# Changing a minibinder against a Prevotella DUF3846 protein

The target is a DUF3846 domain-containing protein from Prevotella sp.

Target sequence: MATYINTSGLELDVFPNNGEKFTLKELQKLVDGYIERIAMPNGQAMYINEEGKLNDLPWNSKATTILKLHGLIPNDYIVGDVVILSNEEED

Starting minibinder: MSPRVRRVRRLRREAKRLYDKYIDELERSNVDPKKLNLFQYIFEVLERHGDRIFEHGEELTPDEREDLARRSEKFLRAFFKVLEELLAAR

Computed backbone of the complex, before any changes:
Amino acid sequence: MATYINTSGLELDVFPNNGEKFTLKELQKLVDGYIERIAMPNGQAMYINEEGKLNDLPWNSKATTILKLHGLIPNDYIVGDVVILSNEEED
Amino acid sequence: MSPRVRRVRRLRREAKRLYDKYIDELERSNVDPKKLNLFQYIFEVLERHGDRIFEHGEELTPDEREDLARRSEKFLRAFFKVLEELLAAR
């Protein structure tokens, strides 16, 4: 089970179609584009849209806060929809 | 090596040279912080693309490498455009 967070602050639980691991296509659909992976503590990762800043996607306040609370991206920010999943669900 | 991948290799090397040449000056200047952040992000993406295409290319099929090179060309065009804008504004 992973957490999808959109730029309006909506959070949804999402599940890989095979019940085990998310595929590349599933992750790309969730972020609506090519993915970038940001490693997180506790065996997790955040996936974001690799082209989000190029395409001027809106700020994702919750995603940004989550990364900053973990001591990541002290002078940066996250844009676009994101998904957070455990490394066990990564293909 | 495809013509696109060869072109990406050449342009990536030039982008790195220019990044190393200007980044310290740009960080100390009064340029738009959002545009500087974008410039730094583009370079980080270019480095990740280059690592996959050229340092770990055996992990990619030819189609995957070509696709990644196509994506990297988009970031290369953005790199040179944003750099030009930053230098004009300093």
């Amino acid at each position: 089970m992973a957490t999808y967070i959109n730029t309006s602050g909506l959070e949804l639980d999402v599940f890989p179609n095979n019940g085990e691991k998310f595929t590349l296509k599933e992750l790309q659909k969730l972020v609506d584009g090519y993915i970038e992976r940001i490693a997180m503590p506790n065996g997790q990762a955040m996936y974001i849209n690799e082209e989000g800043k190029l395409n001027d996607l809106p700020w994702n306040s919750k995603a940004t806060t989550i990364l900053k609370l973990h001591g990541l991206i002290p002078n940066d920010y996250i844009v676009g929809d994101v998904v957070i999943l455990s490394n066990e669900e990564e293909d | 090596m495809s013509p696109r991948v060869r072109r990406v290799r050449r342009l990536r090397r030039e982008a790195k040279r220019l990044y190393d040449k200007y980044i310290d000056e740009l960080e100390r200047s009064n340029v738009d912080p959002k545009k500087l952040n974008l410039f730094q992000y583009i370079f980080e993406v270019l480095e990740r693309h280059g690592d996959r295409i050229f340092e770990h290319g055996e992990e990619l099929t030819p189609d995957e490498r070509e696709d990644l090179a196509r994506r990297s060309e988009k970031f290369l065009r953005a790199f040179f455009k944003v750099l030009e804008e930053l230098l004009a504004a300093r």

Every structure and binding effect below is a computer prediction, not a measurement.

## F75A

Changing the binder's F75, on helix 3, to alanine is predicted to diminish binding sharply. In the starting design, which serves as the baseline, the phenyl ring lies against the target's E50, E51 and L54. With only a methyl group there, the binder cannot be placed reliably on the target. The ring probably supplies an important nonpolar surface for the leucine and the carbon stems of both glutamates.

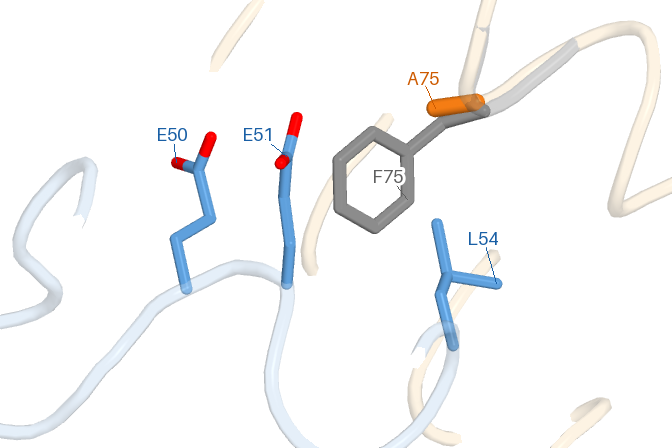
F75A overlaid on the baseline pose, with the old side chain gray, the new one orange and the target's E50, E51 and L54 blue. Here and below, any dashes link polar atoms that lie close in one sampled model; a bond that most other predictions lack is treated as absent in the text.

## F75H

Histidine at the same position is also expected to hurt badly. No dependable docking emerges to replace the fit of F75 against the target's E50, E51 and L54. Histidine is aromatic but smaller and more polar, so both substitutions suggest that this spot needs hydrophobic bulk. The baseline keeps F75.

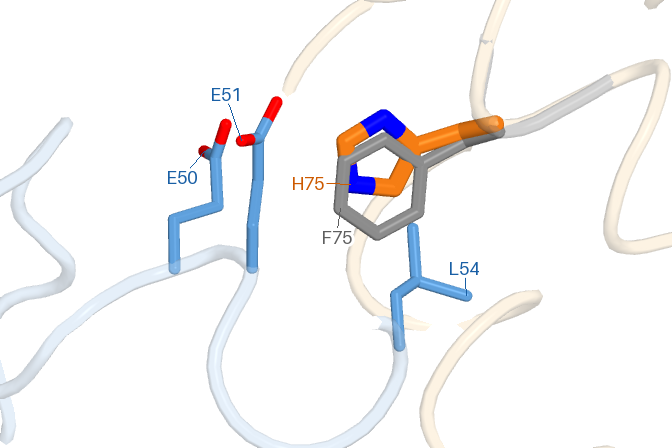
F75H superimposed on the baseline pose beside the target's E50, E51 and L54.

## A78V

The design with A78V, on helix 3, is less likely to bind, by the model. Alanine only grazes the target's L54, whereas valine rests properly against it. That looks like a gain, so the contacts don't explain the result. Valine's weaker preference for helices is one possible cost, and alanine stays.

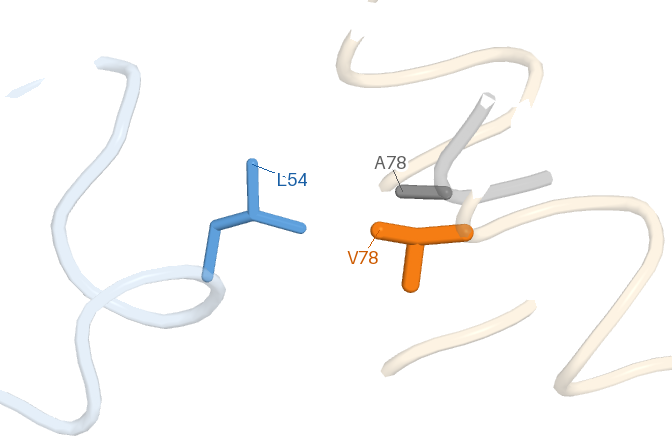
A78V next to the target's L54.

## D67T and K74S

Together, the helix 3 changes D67T and K74S have a strongly negative predicted effect. In the baseline, D67 just brushes the target's Y34, while K74 lies along the target's E51 and forms a salt bridge with it. The new design has no trustworthy bound arrangement. Short, neutral serine cannot replace that charge pair, which is a plausible cause, but this design cannot separate the two changes. Neither is kept.

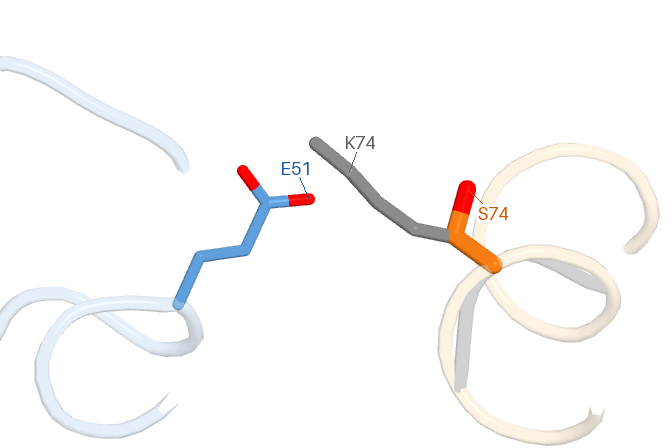
K74S overlaid on the baseline pose, with the target's E51.

## H49Y

On helix 2, H49Y is predicted to diminish binding greatly. The baseline histidine both touches the target's E50 and hydrogen-bonds to it, but with tyrosine the binder's placement becomes uncertain. Tyrosine can donate a hydrogen bond too, though its hydroxyl sits much farther from the backbone, so its reach may be unsuitable. H49 remains.

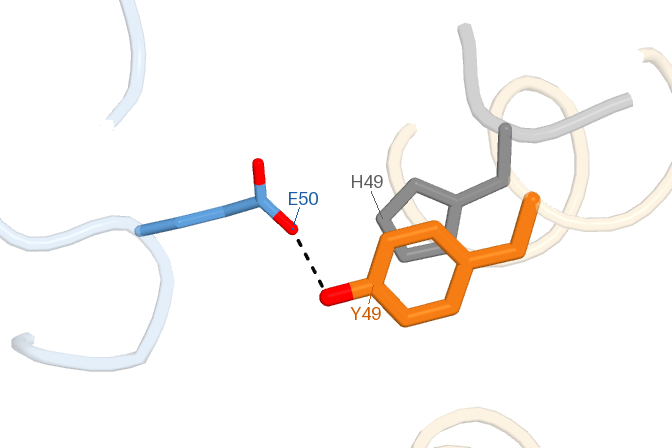
H49Y beside the target's E50.

## N37T and K74I

Combining N37T on helix 2 with K74I on helix 3 makes the design far less likely to bind, by the model. N37 normally hydrogen-bonds to the target's K53 and D76 and leans on Y77, while the binder's K74 pairs with the target's E51. No convincing complex is found after the swap. Threonine may not reproduce the amide's bonds, and isoleucine has no charge, so either or both could be responsible. The baseline stands.

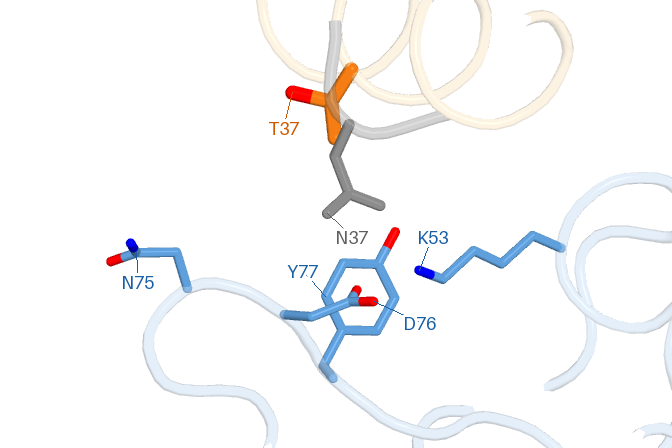
N37T among the target's K53, N75, D76 and Y77.

## D67N

D67N, on helix 3, is predicted to boost binding. Both aspartate and asparagine make only glancing contact with the target's Y34, so direct contacts offer no clear explanation. The change does remove a negative charge while preserving shape, which may suit a target surface carrying E36, E50 and E51. This design becomes the baseline.

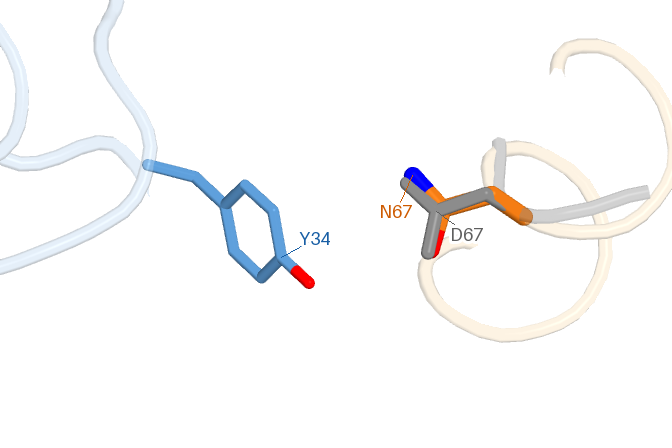
D67N near the target's Y34.

## R71L

Adding R71L, one turn along helix 3 from N67, is expected to hurt severely. Arginine does two jobs here, lying against the target's Y34 and forming a salt bridge with E50. With leucine, the model cannot settle on a bound position. A hydrophobic side chain without arginine's reach or charge is apparently not enough, and R71 is retained.

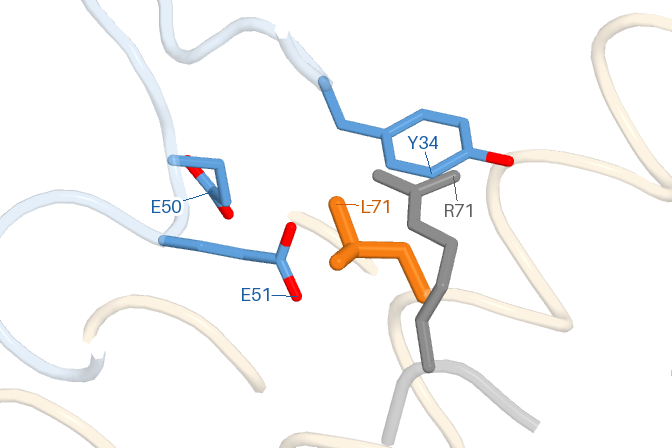
R71L with the target's Y34, E50 and E51.

## K74G

The predicted effect of K74G alone is strongly negative. In this baseline the lysine rests against the target's E51 and L54 and forms a salt bridge with E51, whereas glycine holds no lasting contact. Losing those interactions is the likely cause, though glycine may also loosen helix 3. The result fits a role for K74 in both earlier paired losses, and the lysine stays.

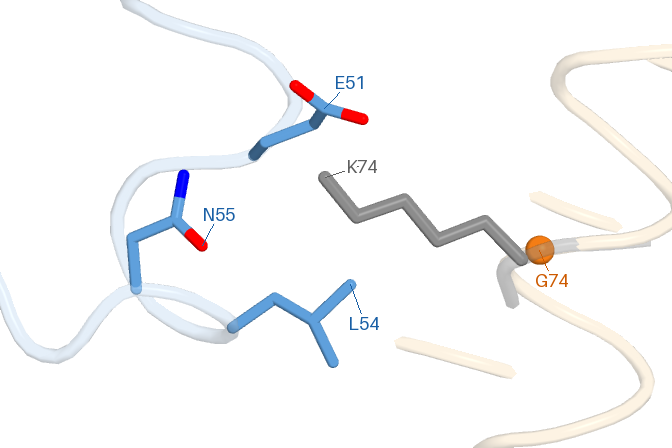
K74G opposite the target's E51, L54 and N55.

## E44Y and R48L

Making E44Y and R48L together on helix 2 is expected to help. E44 has no persistent partner on the target, and the new tyrosine only skims E36. At binder position 48, leucine keeps arginine's packing against the target's E36 but gives up the salt bridge, which is apparently dispensable in this combination. Removing the binder's E44 might ease repulsion from the acidic surface, but neither change can be credited alone. Both join D67N in the baseline.

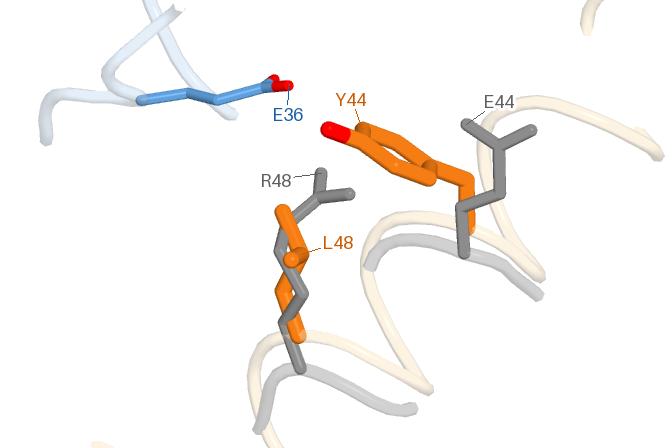
R48L and E44Y around the target's E36.

## L38Y and R71K

L38Y on helix 2, paired with R71K on helix 3, is predicted to diminish binding substantially. Beforehand, L38 sits against the target's K53, and R71 engages the target's Y34 and E50. Afterward, the docking is too uncertain to read. Tyrosine may be too bulky, or lysine may be a poor substitute for arginine's flat guanidinium group despite sharing its charge. Both changes are dropped.

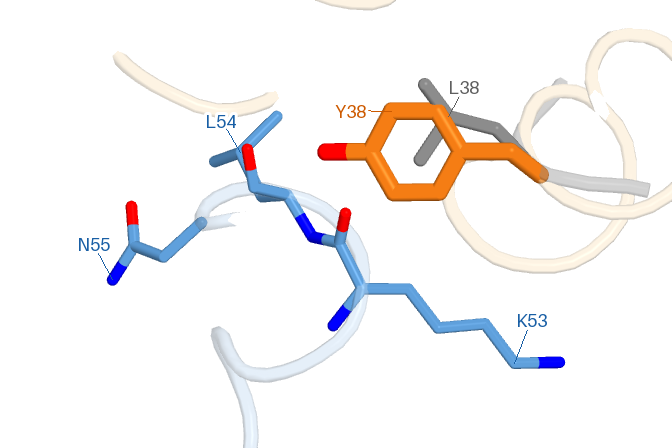
L38Y placed on the baseline pose, with the target's K53, L54 and N55.

## N37D

With N37D on helix 2, the design is less likely to bind, by the model. Asparagine hydrogen-bonds to the target's K53 and D76 and touches Y77. Aspartate gains a salt bridge to K53 and a hydrogen bond to Y77, but brings its negative charge close to D76. A neutral amide, able both to donate and to accept, seems better suited to sitting between opposite charges. N37 stays.

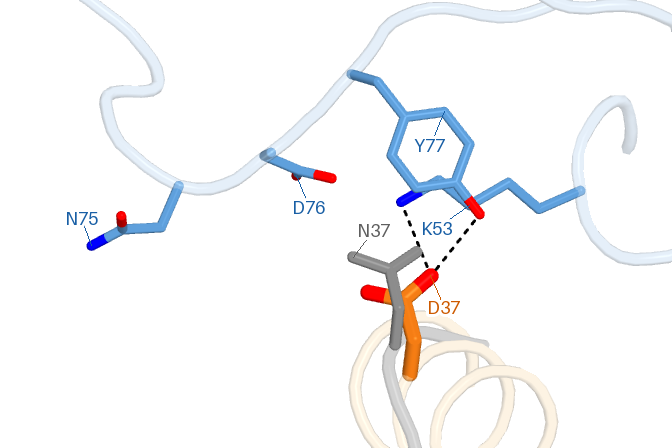
N37D surrounded by the target's K53, N75, D76 and Y77.

## R71H

On helix 3, R71H has a large negative predicted effect. Histidine still meets the target's Y34 and also touches E51, but a hydrogen bond replaces the salt bridge to E50. The binder's N67 also loses a hydrogen bond to Y34 that it makes in the current baseline. Read alongside the leucine and lysine designs, this suggests that arginine's charge and shape matter together. The baseline is unchanged.

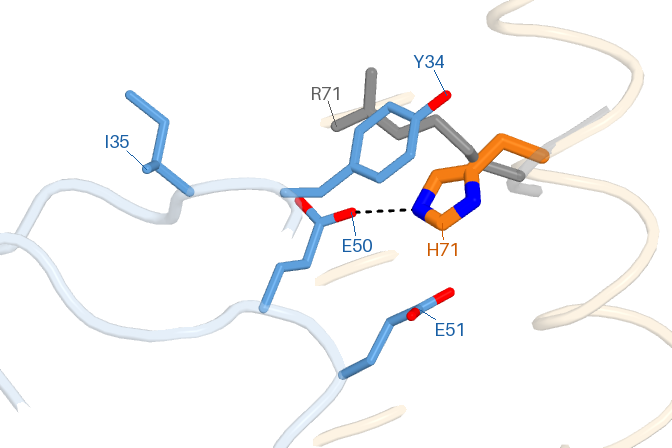
R71H alongside the target's Y34, I35, E50 and E51.

## L48M

L48M, on helix 2, leaves predicted binding about the same. Leucine lies against the target's E36, while the more flexible methionine makes no consistent contact. Since losing that packing costs so little, it is probably a minor part of the interface. Leucine remains in the baseline.

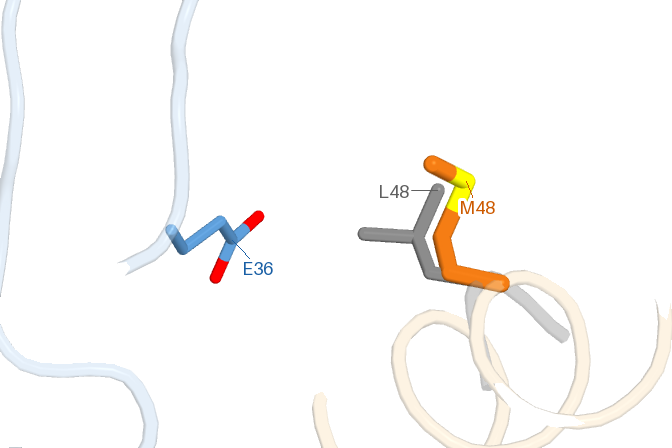
L48M near the target's E36.

## Y41N

Shrinking the helix 2 residue Y41 to asparagine is predicted to boost binding. Tyrosine hydrogen-bonds to the target's E36 and to the backbone of E50, and it rests against K53. Asparagine retains only the K53 contact, so the contacts do not account for the gain. Perhaps the smaller side chain lets the surrounding interface settle more comfortably. Y41N is carried into the baseline.

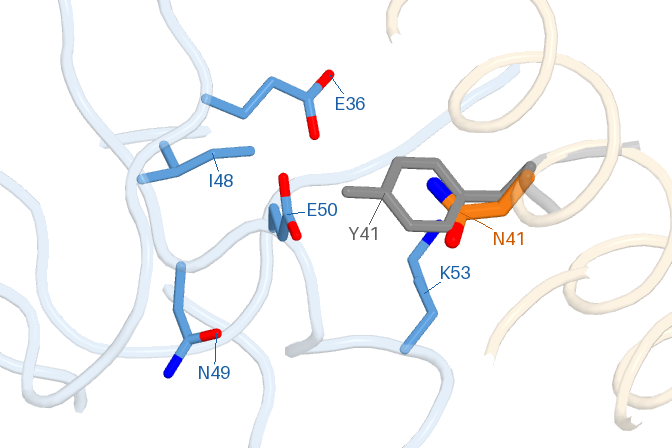
Y41N with the target's E36, I48, N49, E50 and K53.

## H49N

H49N, farther along helix 2, is expected to hurt a great deal. Histidine's hydrogen bond and packing with the target's E50 disappear, and asparagine finds no stable partner. The binder also shifts, and its L48 comes away from the target's E36. With both a longer and a shorter replacement faring poorly, histidine seems to have the reach needed to hold this part of the helix in place, and it stays.

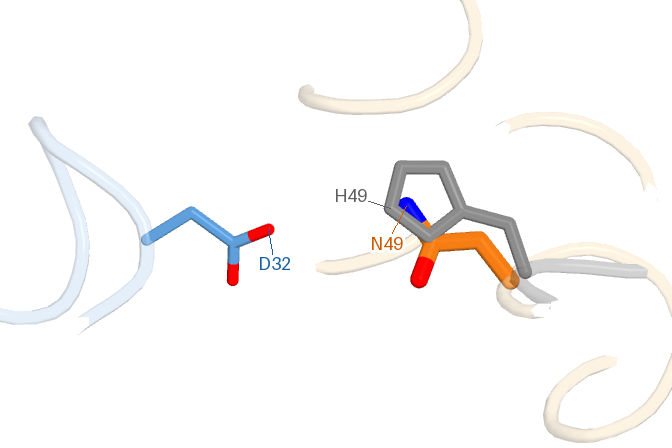
H49N with the target's D32, showing the old binder overlaid on the new pose.

## N37H and I42L

The helix 2 pair N37H and I42L makes binding much less likely, by the model. In this baseline, N37 hydrogen-bonds to the target's K53, D76 and Y77 and nestles against Y77, while I42 has only a marginal contact with the target's L54. The changed binder has no well-defined placement. Disruption of the N37 network is a reasonable suspect, but I42L may contribute too. Neither is adopted.

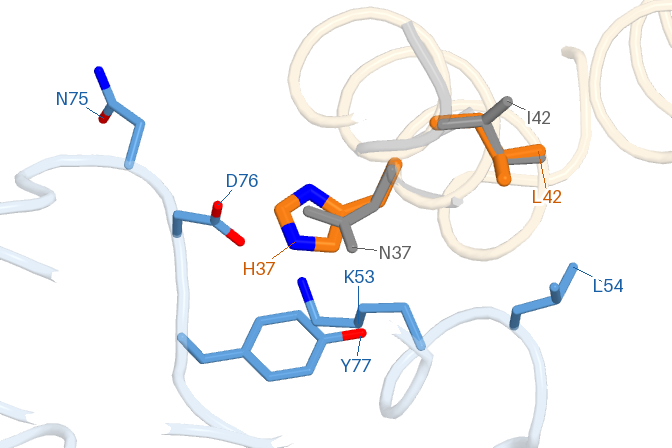
N37H and I42L superimposed on the baseline pose, with the target's K53, L54, N75, D76 and Y77.

## The design with Y41N, E44Y, R48L and D67N

The best design overall carries Y41N, E44Y, R48L and D67N. By the model, it is far more likely to bind than the starting design, and its interface is predicted with confidence.

Final sequence: MSPRVRRVRRLRREAKRLYDKYIDELERSNVDPKKLNLFQNIFYVLELHGDRIFEHGEELTPDERENLARRSEKFLRAFFKVLEELLAAR

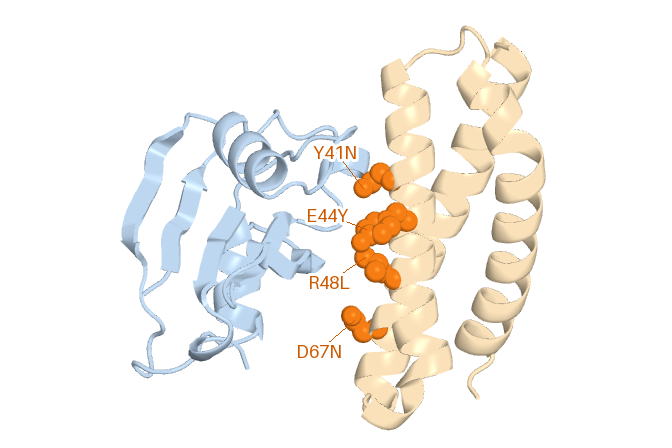
The whole final complex, with the target pale blue, the binder pale orange and the side chains that differ from the start as orange spheres.

## What this target wants from a binder

The predictions favor a large hydrophobic ring with positive charges beside it on helix 3. The binder's F75 covers the target's E50, E51 and L54, while R71 and K74 form salt bridges with E50 and E51, respectively, and add packing of their own. On helix 2, they favor histidine at position 49 to hydrogen-bond with the target's E50, and a neutral amide at position 37 to link the target's K53, D76 and Y77. The binder's K34 also pairs with the target's D56, and L38 rests on the target's K53, though neither is changed in isolation.

The predicted gains lie around those anchors: asparagine at positions 41 and 67, and tyrosine at 44 combined with leucine at 48, where methionine does about as well. The models argue against a small or polar residue at 75, removing the positive charge at 71 or 74, tyrosine or asparagine at 49, an acid at 37 and valine at 78. They also caution against judging by contacts alone, since A78V adds packing yet is expected to hurt, while Y41N gives up hydrogen bonds and is expected to help.